Editing an antibody interface against a DUF6894 family protein

The target was a DUF6894 family protein from Methylobacterium planeticum, possibly one domain of it: MPRYYFDLYAGGRTIRDDCGTELPDLKQAGERAIGALADHAQASSPNAPFAGSVTVRDADGGKLMTADMLLRSERRQA

The starting binder was an antibody Fv: VH: QVQLVQSGSELKKPGASVKVSCKASEYTFTDYFINWVKQAPGQGFEWMGWISIKTGIQTYAQGFTGRFVFSLDTSVSTAYLQISSLKAEDTATYYCANFDYSRGDYWGQGTTVTVSS VL: DVVMTQTPPSLPVNPGEPASISCRSSQSLREILGGIFLHWYLQKPGQSPQLLIYKVSKRASGVPDRFSGSGSGTDFTLKISWVEAEDVGVYFCSQDQYFPQTFGGGTKLEIK

This is the structural model for those sequences.
Amino acid sequence: MPRYYFDLYAGGRTIRDDCGTELPDLKQAGERAIGALADHAQASSPNAPFAGSVTVRDADGGKLMTADMLLRSERRQA
Amino acid sequence: QVQLVQSGSELKKPGASVKVSCKASEYTFTDYFINWVKQAPGQGFEWMGWISIKTGIQTYAQGFTGRFVFSLDTSVSTAYLQISSLKAEDTATYYCANFDYSRGDYWGQGTTVTVSS
Amino acid sequence: DVVMTQTPPSLPVNPGEPASISCRSSQSLREILGGIFLHWYLQKPGQSPQLLIYKVSKRASGVPDRFSGSGSGTDFTLKISWVEAEDVGVYFCSQDQYFPQTFGGGTKLEIK
Repeated sequence: MPRYYFDLYAGGRTIRDDCGTELPDLKQAGERAIGALADHAQASSPNAPFAGSVTVRDADGGKLMTADMLLRSERRQA
Repeated sequence: QVQLVQSGSELKKPGASVKVSCKASEYTFTDYFINWVKQAPGQGFEWMGWISIKTGIQTYAQGFTGRFVFSLDTSVSTAYLQISSLKAEDTATYYCANFDYSRGDYWGQGTTVTVSS
Repeated sequence: DVVMTQTPPSLPVNPGEPASISCRSSQSLREILGGIFLHWYLQKPGQSPQLLIYKVSKRASGVPDRFSGSGSGTDFTLKISWVEAEDVGVYFCSQDQYFPQTFGGGTKLEIK
């Protein structure tokens, strides 16, 4: 199985992946990237904006995809 | 190696404003966050929030949602902290920081703002 | 907010002796993708903070191996296996796993 590396830029910091994870294909790597962003977004306050990005790399350091997440919440009067 | 260089220390009167700059010296100013951290004299640190360089989105800790504004000028690789309506309690050293743990943190040298009548 | 409680607030140590600093979080820092976001900093007199240990146990670049970190859940420890004169300063733990990022109150390490 190919090994994918996930560099996360979220919550005010950079989290570089030096270990990687063996996954069957890029589709599953993309799903893991989105899951990572969701995990970090859930650790944020629901009243604070969230901005995050994950870059998926191959074993040679080649960038395969980037996933971005922007979250804002707005409370409205009924 | 990335460096964050901050503007010089300032002496201000209550009610004035201050704008602290934080210039990045070595990387494109497009993919990272700039965090701002307050250290009152003889005290620990209070995280103030961050601004996303990529998106311009700003997040502030609860105590910093009013008089504090983060901004960017990407043409000169510089982030700013503006504090309006200065109070004595704003007397502190303010740091900008980029948190990239495996590659090492990058902290500015600090800017001391003293608010005195 | 996650409150980080450091003990002791002051730590006088003879050169060559071990030192241990405790950091307790008010909320469990369970592993999320990327690890446990608990870090240790040293602020030497008149300087900006410098990262010593990140994600509980990983040494930052250039940090001597006499510094080590451990812990899980709510209890975390920084150890110095032998203290040198250059280690003088204030040590802080921090967490940036949960919003807002928070810091411990600090431990002032001094040479006796």

The site combined a target strand, turn and loop spanning Y9 to R16, a helix carrying A36, D39 and H40, and a patch around A51 and L70. Binder residues are marked heavy or light, and all others belong to the target. Numbering is sequential along each chain. Structures and outcomes alike were computed, so a predicted score, rather than an experiment, judged each step. Each step was compared with the parent sequence, the best design up to that point.

We begin with heavy Y32F, D100Y and S102R, which brought a large predicted loss. Heavy Y32 had hydrogen bonded to target R16, heavy D100 had formed a salt bridge with it, and heavy S102 had grazed it. The variant could not be placed reliably, but removing two polar partners while adding positive charge near an arginine was plausibly unfavorable.

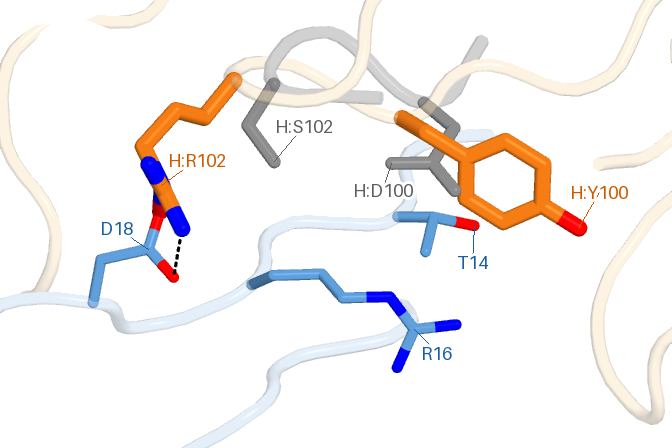
Heavy D100Y and S102R near target T14, R16 and D18, with old side chains gray, new ones orange and target residues blue. Dashes in these pictures mark polar contacts in a single prediction; the text counts only contacts that most of the models share.

Heavy F33V with heavy S52I was expected to hurt badly. The heavy F33 ring had lain against target Y9, A10, G12 and R13, while heavy S52 just reached A51. No credible complex emerged. Valine probably could not cover the same surface, though isoleucine may also have crowded its neighbors.

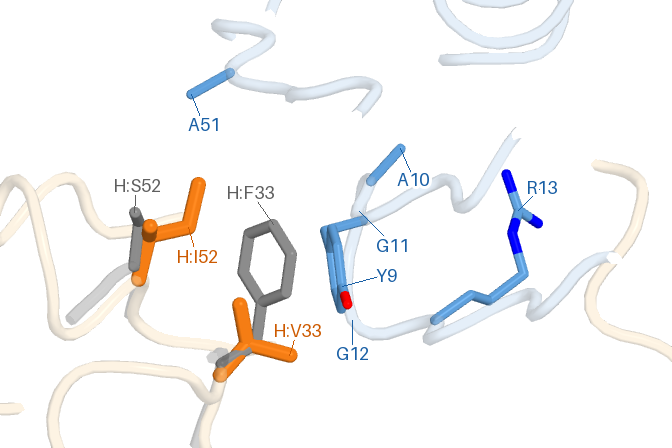
Heavy F33V and S52I beside target Y9 through R13 and A51.

With heavy Y32H, heavy I57V and light Q97R, predicted affinity increased. Light Q97 had only brushed target R13 and A43, whereas arginine formed a salt bridge with D39. Heavy V57 kept the packing on A51 and L70, and heavy H32 traded the R16 hydrogen bond for a faint touch on T14. Light E31 also gained a hydrogen bond to H40. The new charge pair was a likely contributor, although nothing isolated it. All three edits were carried forward.

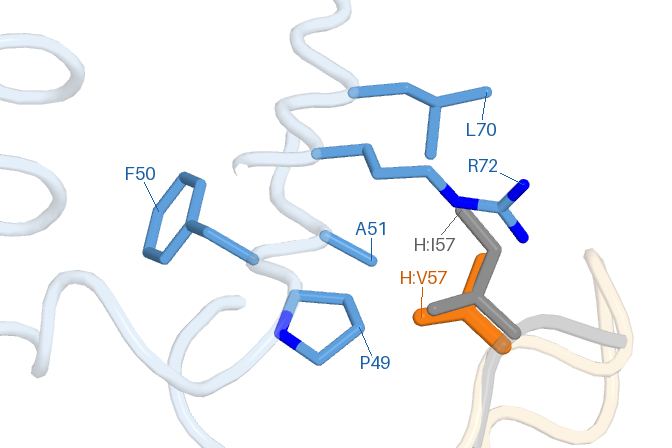
Heavy I57V among target P49, F50, A51, L70 and R72.

Heavy V57G, heavy F99P and light L33I were predicted to be very harmful, and left no dependable pose. Heavy V57 had covered target A51 and L70, and light L33 had rested on R32 and A36. Heavy F99 had paired its backbone with that of T14. Proline lacks an amide hydrogen and restricts the backbone, so it may have disrupted that pairing.

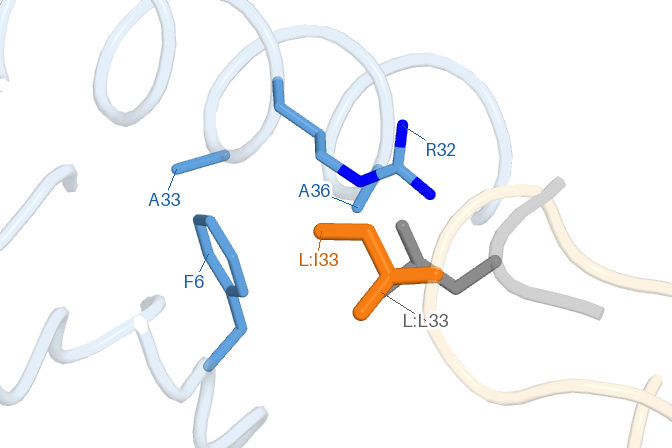
Light L33I near target F6, R32, A33 and A36.

Heavy R103Q and light L33F left predicted affinity about unchanged. Glutamine still packed on target R16, without the repulsion between two arginines. The light F33 ring added G35 to the leucine's contacts with R32 and A36, but light E31 let go of H40. Gains and losses may have cancelled, and the parent sequence stayed.

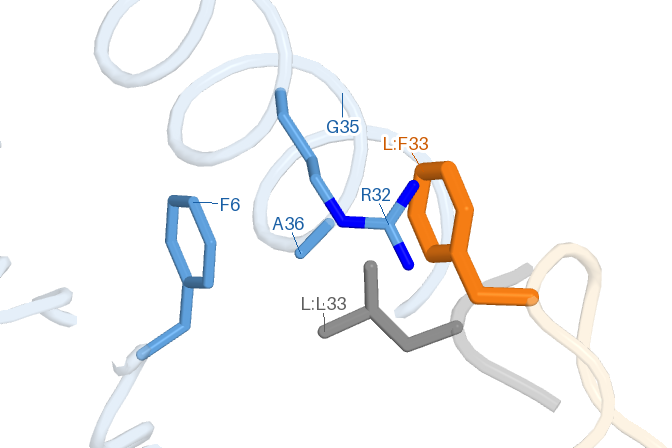
Light L33F beside target F6, R32, G35 and A36.

For light F37T, D96F and R97S, predicted affinity decreased sharply. Light F37 had spanned target R13, I15 and H40, while light D96 and R97 had formed salt bridges with R13 and D39, respectively. Stripping a broad ring and two complementary charges at once could explain why no convincing complex remained.

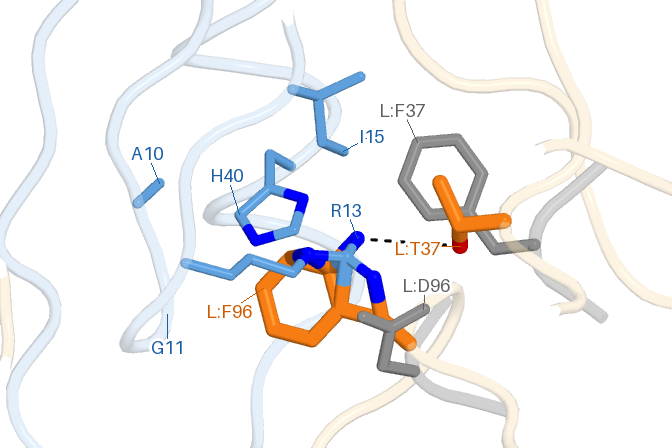
Light D96F and F37T near target A10, G11, R13, I15 and H40.

Heavy F99L, D100E and Y101K were far inferior by the score. Both aromatic rings had packed on target R13, and neither replacement held a steady contact. The longer glutamate lost the R16 salt bridge and only skimmed T14. The binder shifted, losing the hydrogen bond from heavy N35 to the G12 backbone, which suggested that this third heavy loop helped position the whole interface.

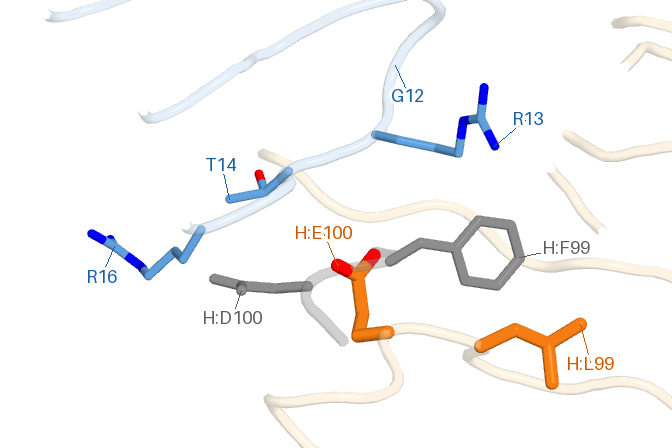
Heavy D100E and F99L alongside target G12, R13, T14 and R16.

Heavy N35E, V57I, T59I and F99P produced a steep predicted loss, with no trustworthy pose. Heavy N35 and T59 had hydrogen bonded to the target backbone at G12 and P49, and proline again threatened the pairing with T14. Heavy V57I merely restored the starting residue over A51 and L70, making it the least likely cause.

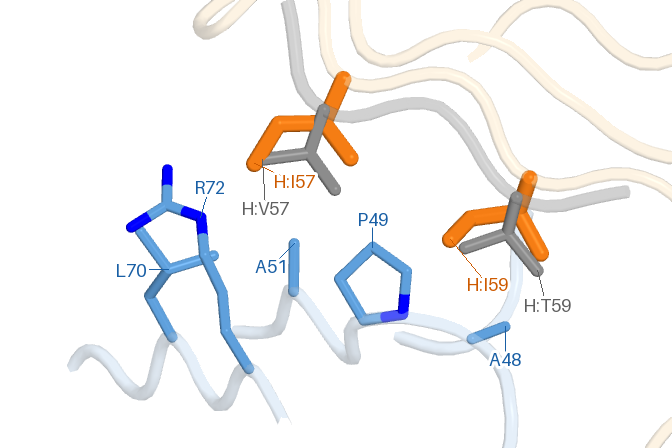
Heavy V57I and T59I near target A48, P49, A51, L70 and R72.

Heavy F99H with light I32S gave a predicted gain. Histidine, another flat ring, preserved both the packing on target R13 and the backbone bond with T14. Light S32 gave up the isoleucine's contact with A36 but kept its backbone bond to D39 and added a further hydrogen bond there. A small residue seemed to suit this spot against the helix, and light F37 now reached L8 too. Both edits joined the parent sequence.

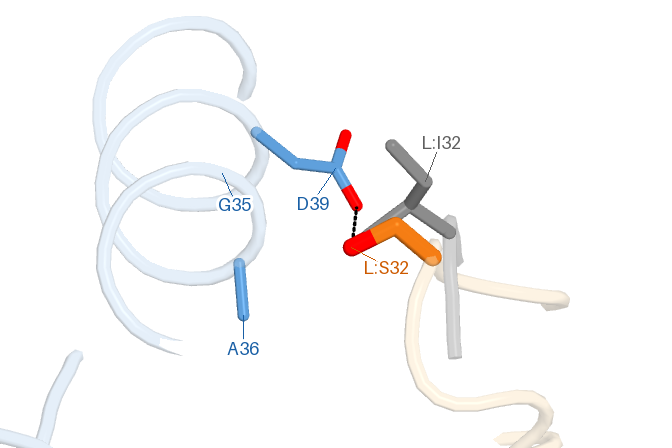
Light I32S beside target G35, A36 and D39.

Heavy Q58P and R103T, with light E31D and F99D, were expected to hurt considerably. Light D31 retained target H40, heavy T103 retained R16, and light D99 kept its contacts with A43 to S45 while adding a hydrogen bond. However, heavy P58 lost a faint touch on P49, and its neighbors heavy V57 and T59 lost A51 and the P49 backbone bond. Proline may have distorted that stretch. Light F37 also slipped off R13.

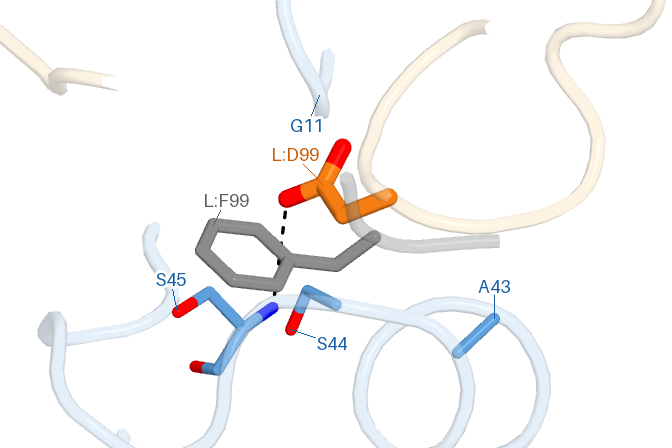
Light F99D near target G11, A43, S44 and S45.

Heavy S52D and T55S, with light S32A and F99S, were predicted to be helpful. Heavy position 52 had lacked a steady contact, but aspartate hydrogen bonded to target Y9 and packed on Y9 and A51. Heavy H32 and K54 engaged Y9 too, and heavy S55 settled on L70. Light A32 and S99 kept their backbone bonds to D39 and A43, so the old side chains appeared dispensable. The heavy D100 salt bridge with R16 disappeared, while heavy S102 bonded to the R16 backbone. The cluster around Y9 may have outweighed that loss, and all four edits were kept.

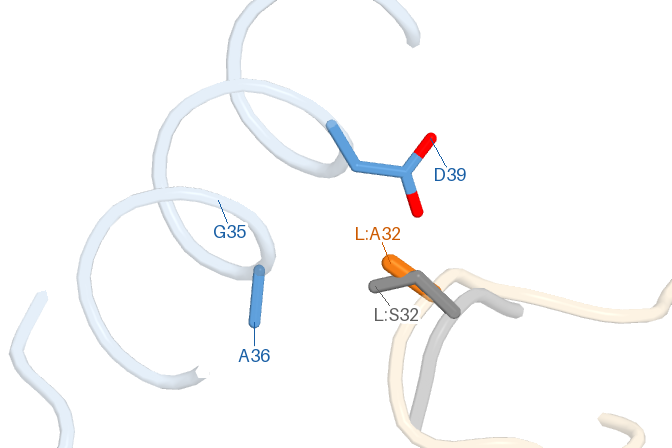
Light S32A next to target G35, A36 and D39.

Heavy F33R, heavy S55Y and light L33E sent predicted affinity far down, and the complex could not be modelled with confidence. Arginine replaced the ring over target Y9 to R13, potentially repelling R13. Tyrosine added bulk beside L70, and glutamate put charge where leucine had packed on F6, R32 and A36. Any of these could have contributed.

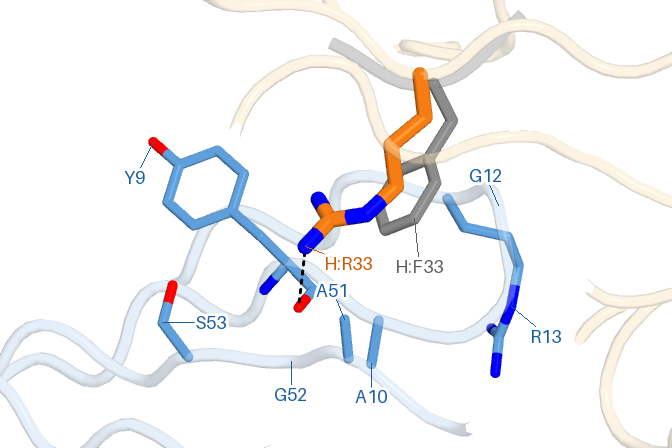
Heavy F33R among target Y9, A10, G12, R13 and A51 through S53.

Light L33E, K55Q and D96S led to a large predicted loss. Light E33 formed a salt bridge with target R32 but lost F6, and light Q55 loosened the contact with I15. Light S96 kept a backbone bond to R13 without the salt bridge or packing. Heavy D100 regained its bridge to R16, so new charge pairs apparently did not compensate for what was lost.

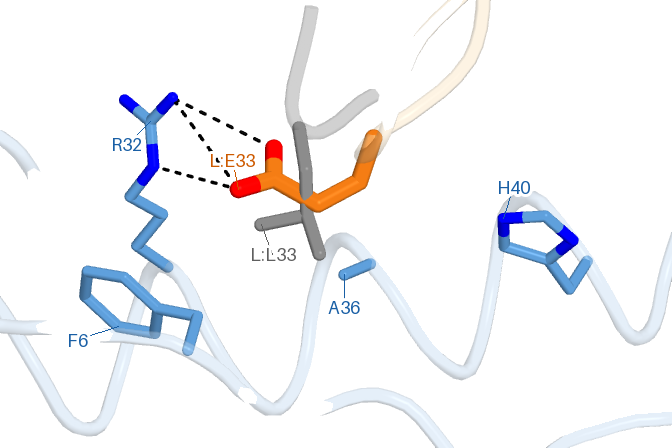
Light L33E beside target F6, R32, A36 and H40.

Heavy S55T and Y101K, with light A32V and R97A, were markedly inferior by the score. Heavy T55 left target L70, and heavy K101 lost the tyrosine's packing on R13 and I15 and its backbone bond with T14. Light V32 touched H40 instead of D39, and light A97 could not form the D39 salt bridge. Heavy H32 and D52 also released Y9, so the damage appeared widely spread.

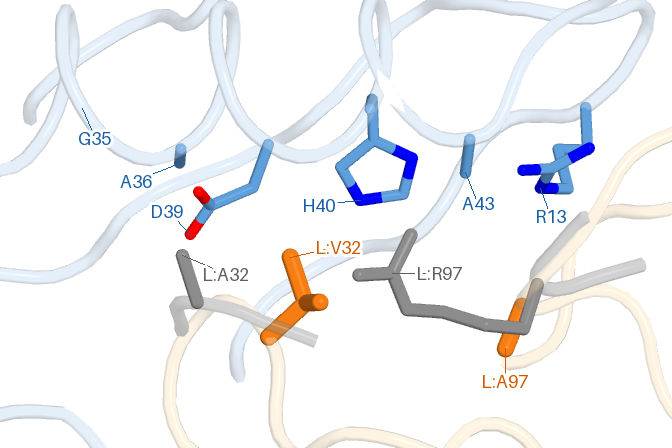
Light A32V and R97A near target R13, G35, A36, D39, H40 and A43.

With heavy H99Q and light G34Y, predicted affinity decreased. Glutamine kept the histidine's contacts with target R13 and T14. Where glycine had grazed R32, tyrosine packed on F6 and L8 and bonded to the F6 backbone. Yet light A32 lost D39, and light E31 lost its H40 hydrogen bond, suggesting that the added bulk displaced this loop.

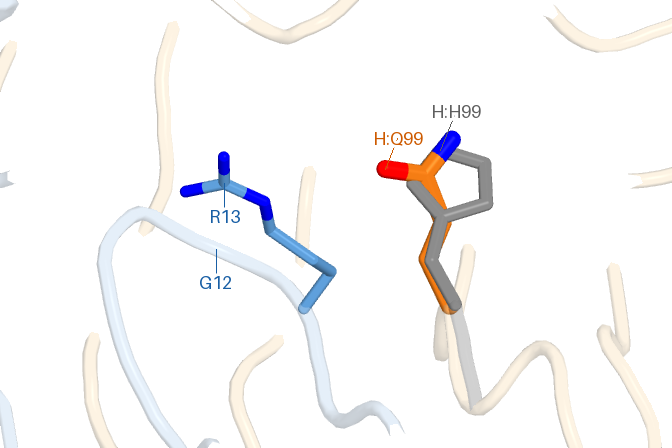
Heavy H99Q beside target G12 and R13.

The best design overall carried heavy Y32H, S52D, T55S, I57V and F99H, with light I32A, Q97R and F99S. It was far superior to the start by the score, with a confidently predicted interface: VH: QVQLVQSGSELKKPGASVKVSCKASEYTFTDHFINWVKQAPGQGFEWMGWIDIKSGVQTYAQGFTGRFVFSLDTSVSTAYLQISSLKAEDTATYYCANHDYSRGDYWGQGTTVTVSS VL: DVVMTQTPPSLPVNPGEPASISCRSSQSLREALGGIFLHWYLQKPGQSPQLLIYKVSKRASGVPDRFSGSGSGTDFTLKISWVEAEDVGVYFCSQDRYSPQTFGGGTKLEIK

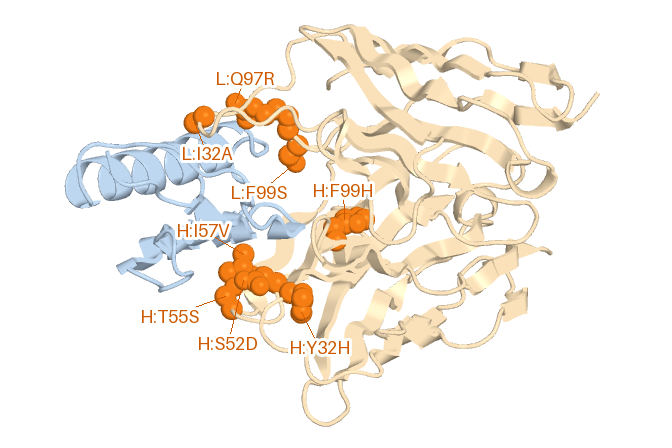
The final complex, with the target pale blue, the binder pale orange and side chains that differ from the start as orange spheres.

So what did this target want? Because edits came in groups, the preferences were inferred. The predictions favored surrounding target R13 with flat rings at heavy 33, 99 and 101 and light 37, plus an aspartate at light 96. They favored backbone pairing with T14, and polar residues at heavy 35 and 59 for the G12 and P49 backbones. Target Y9 suited an aspartate at heavy 52, and D39 an arginine at light 97 with alanine or serine at light 32. A hydrophobic residue at light 33 covered R32 and A36, while a salt bridge to R16 appeared optional.

The predictions argued against proline at heavy 58 or 99, lysine at heavy 101, glutamate at light 33, loss of the heavy F33 ring, and added bulk at light 32 or 34. Above all, they favored adding contacts only where the existing hold on target R13, T14 and D39 survived.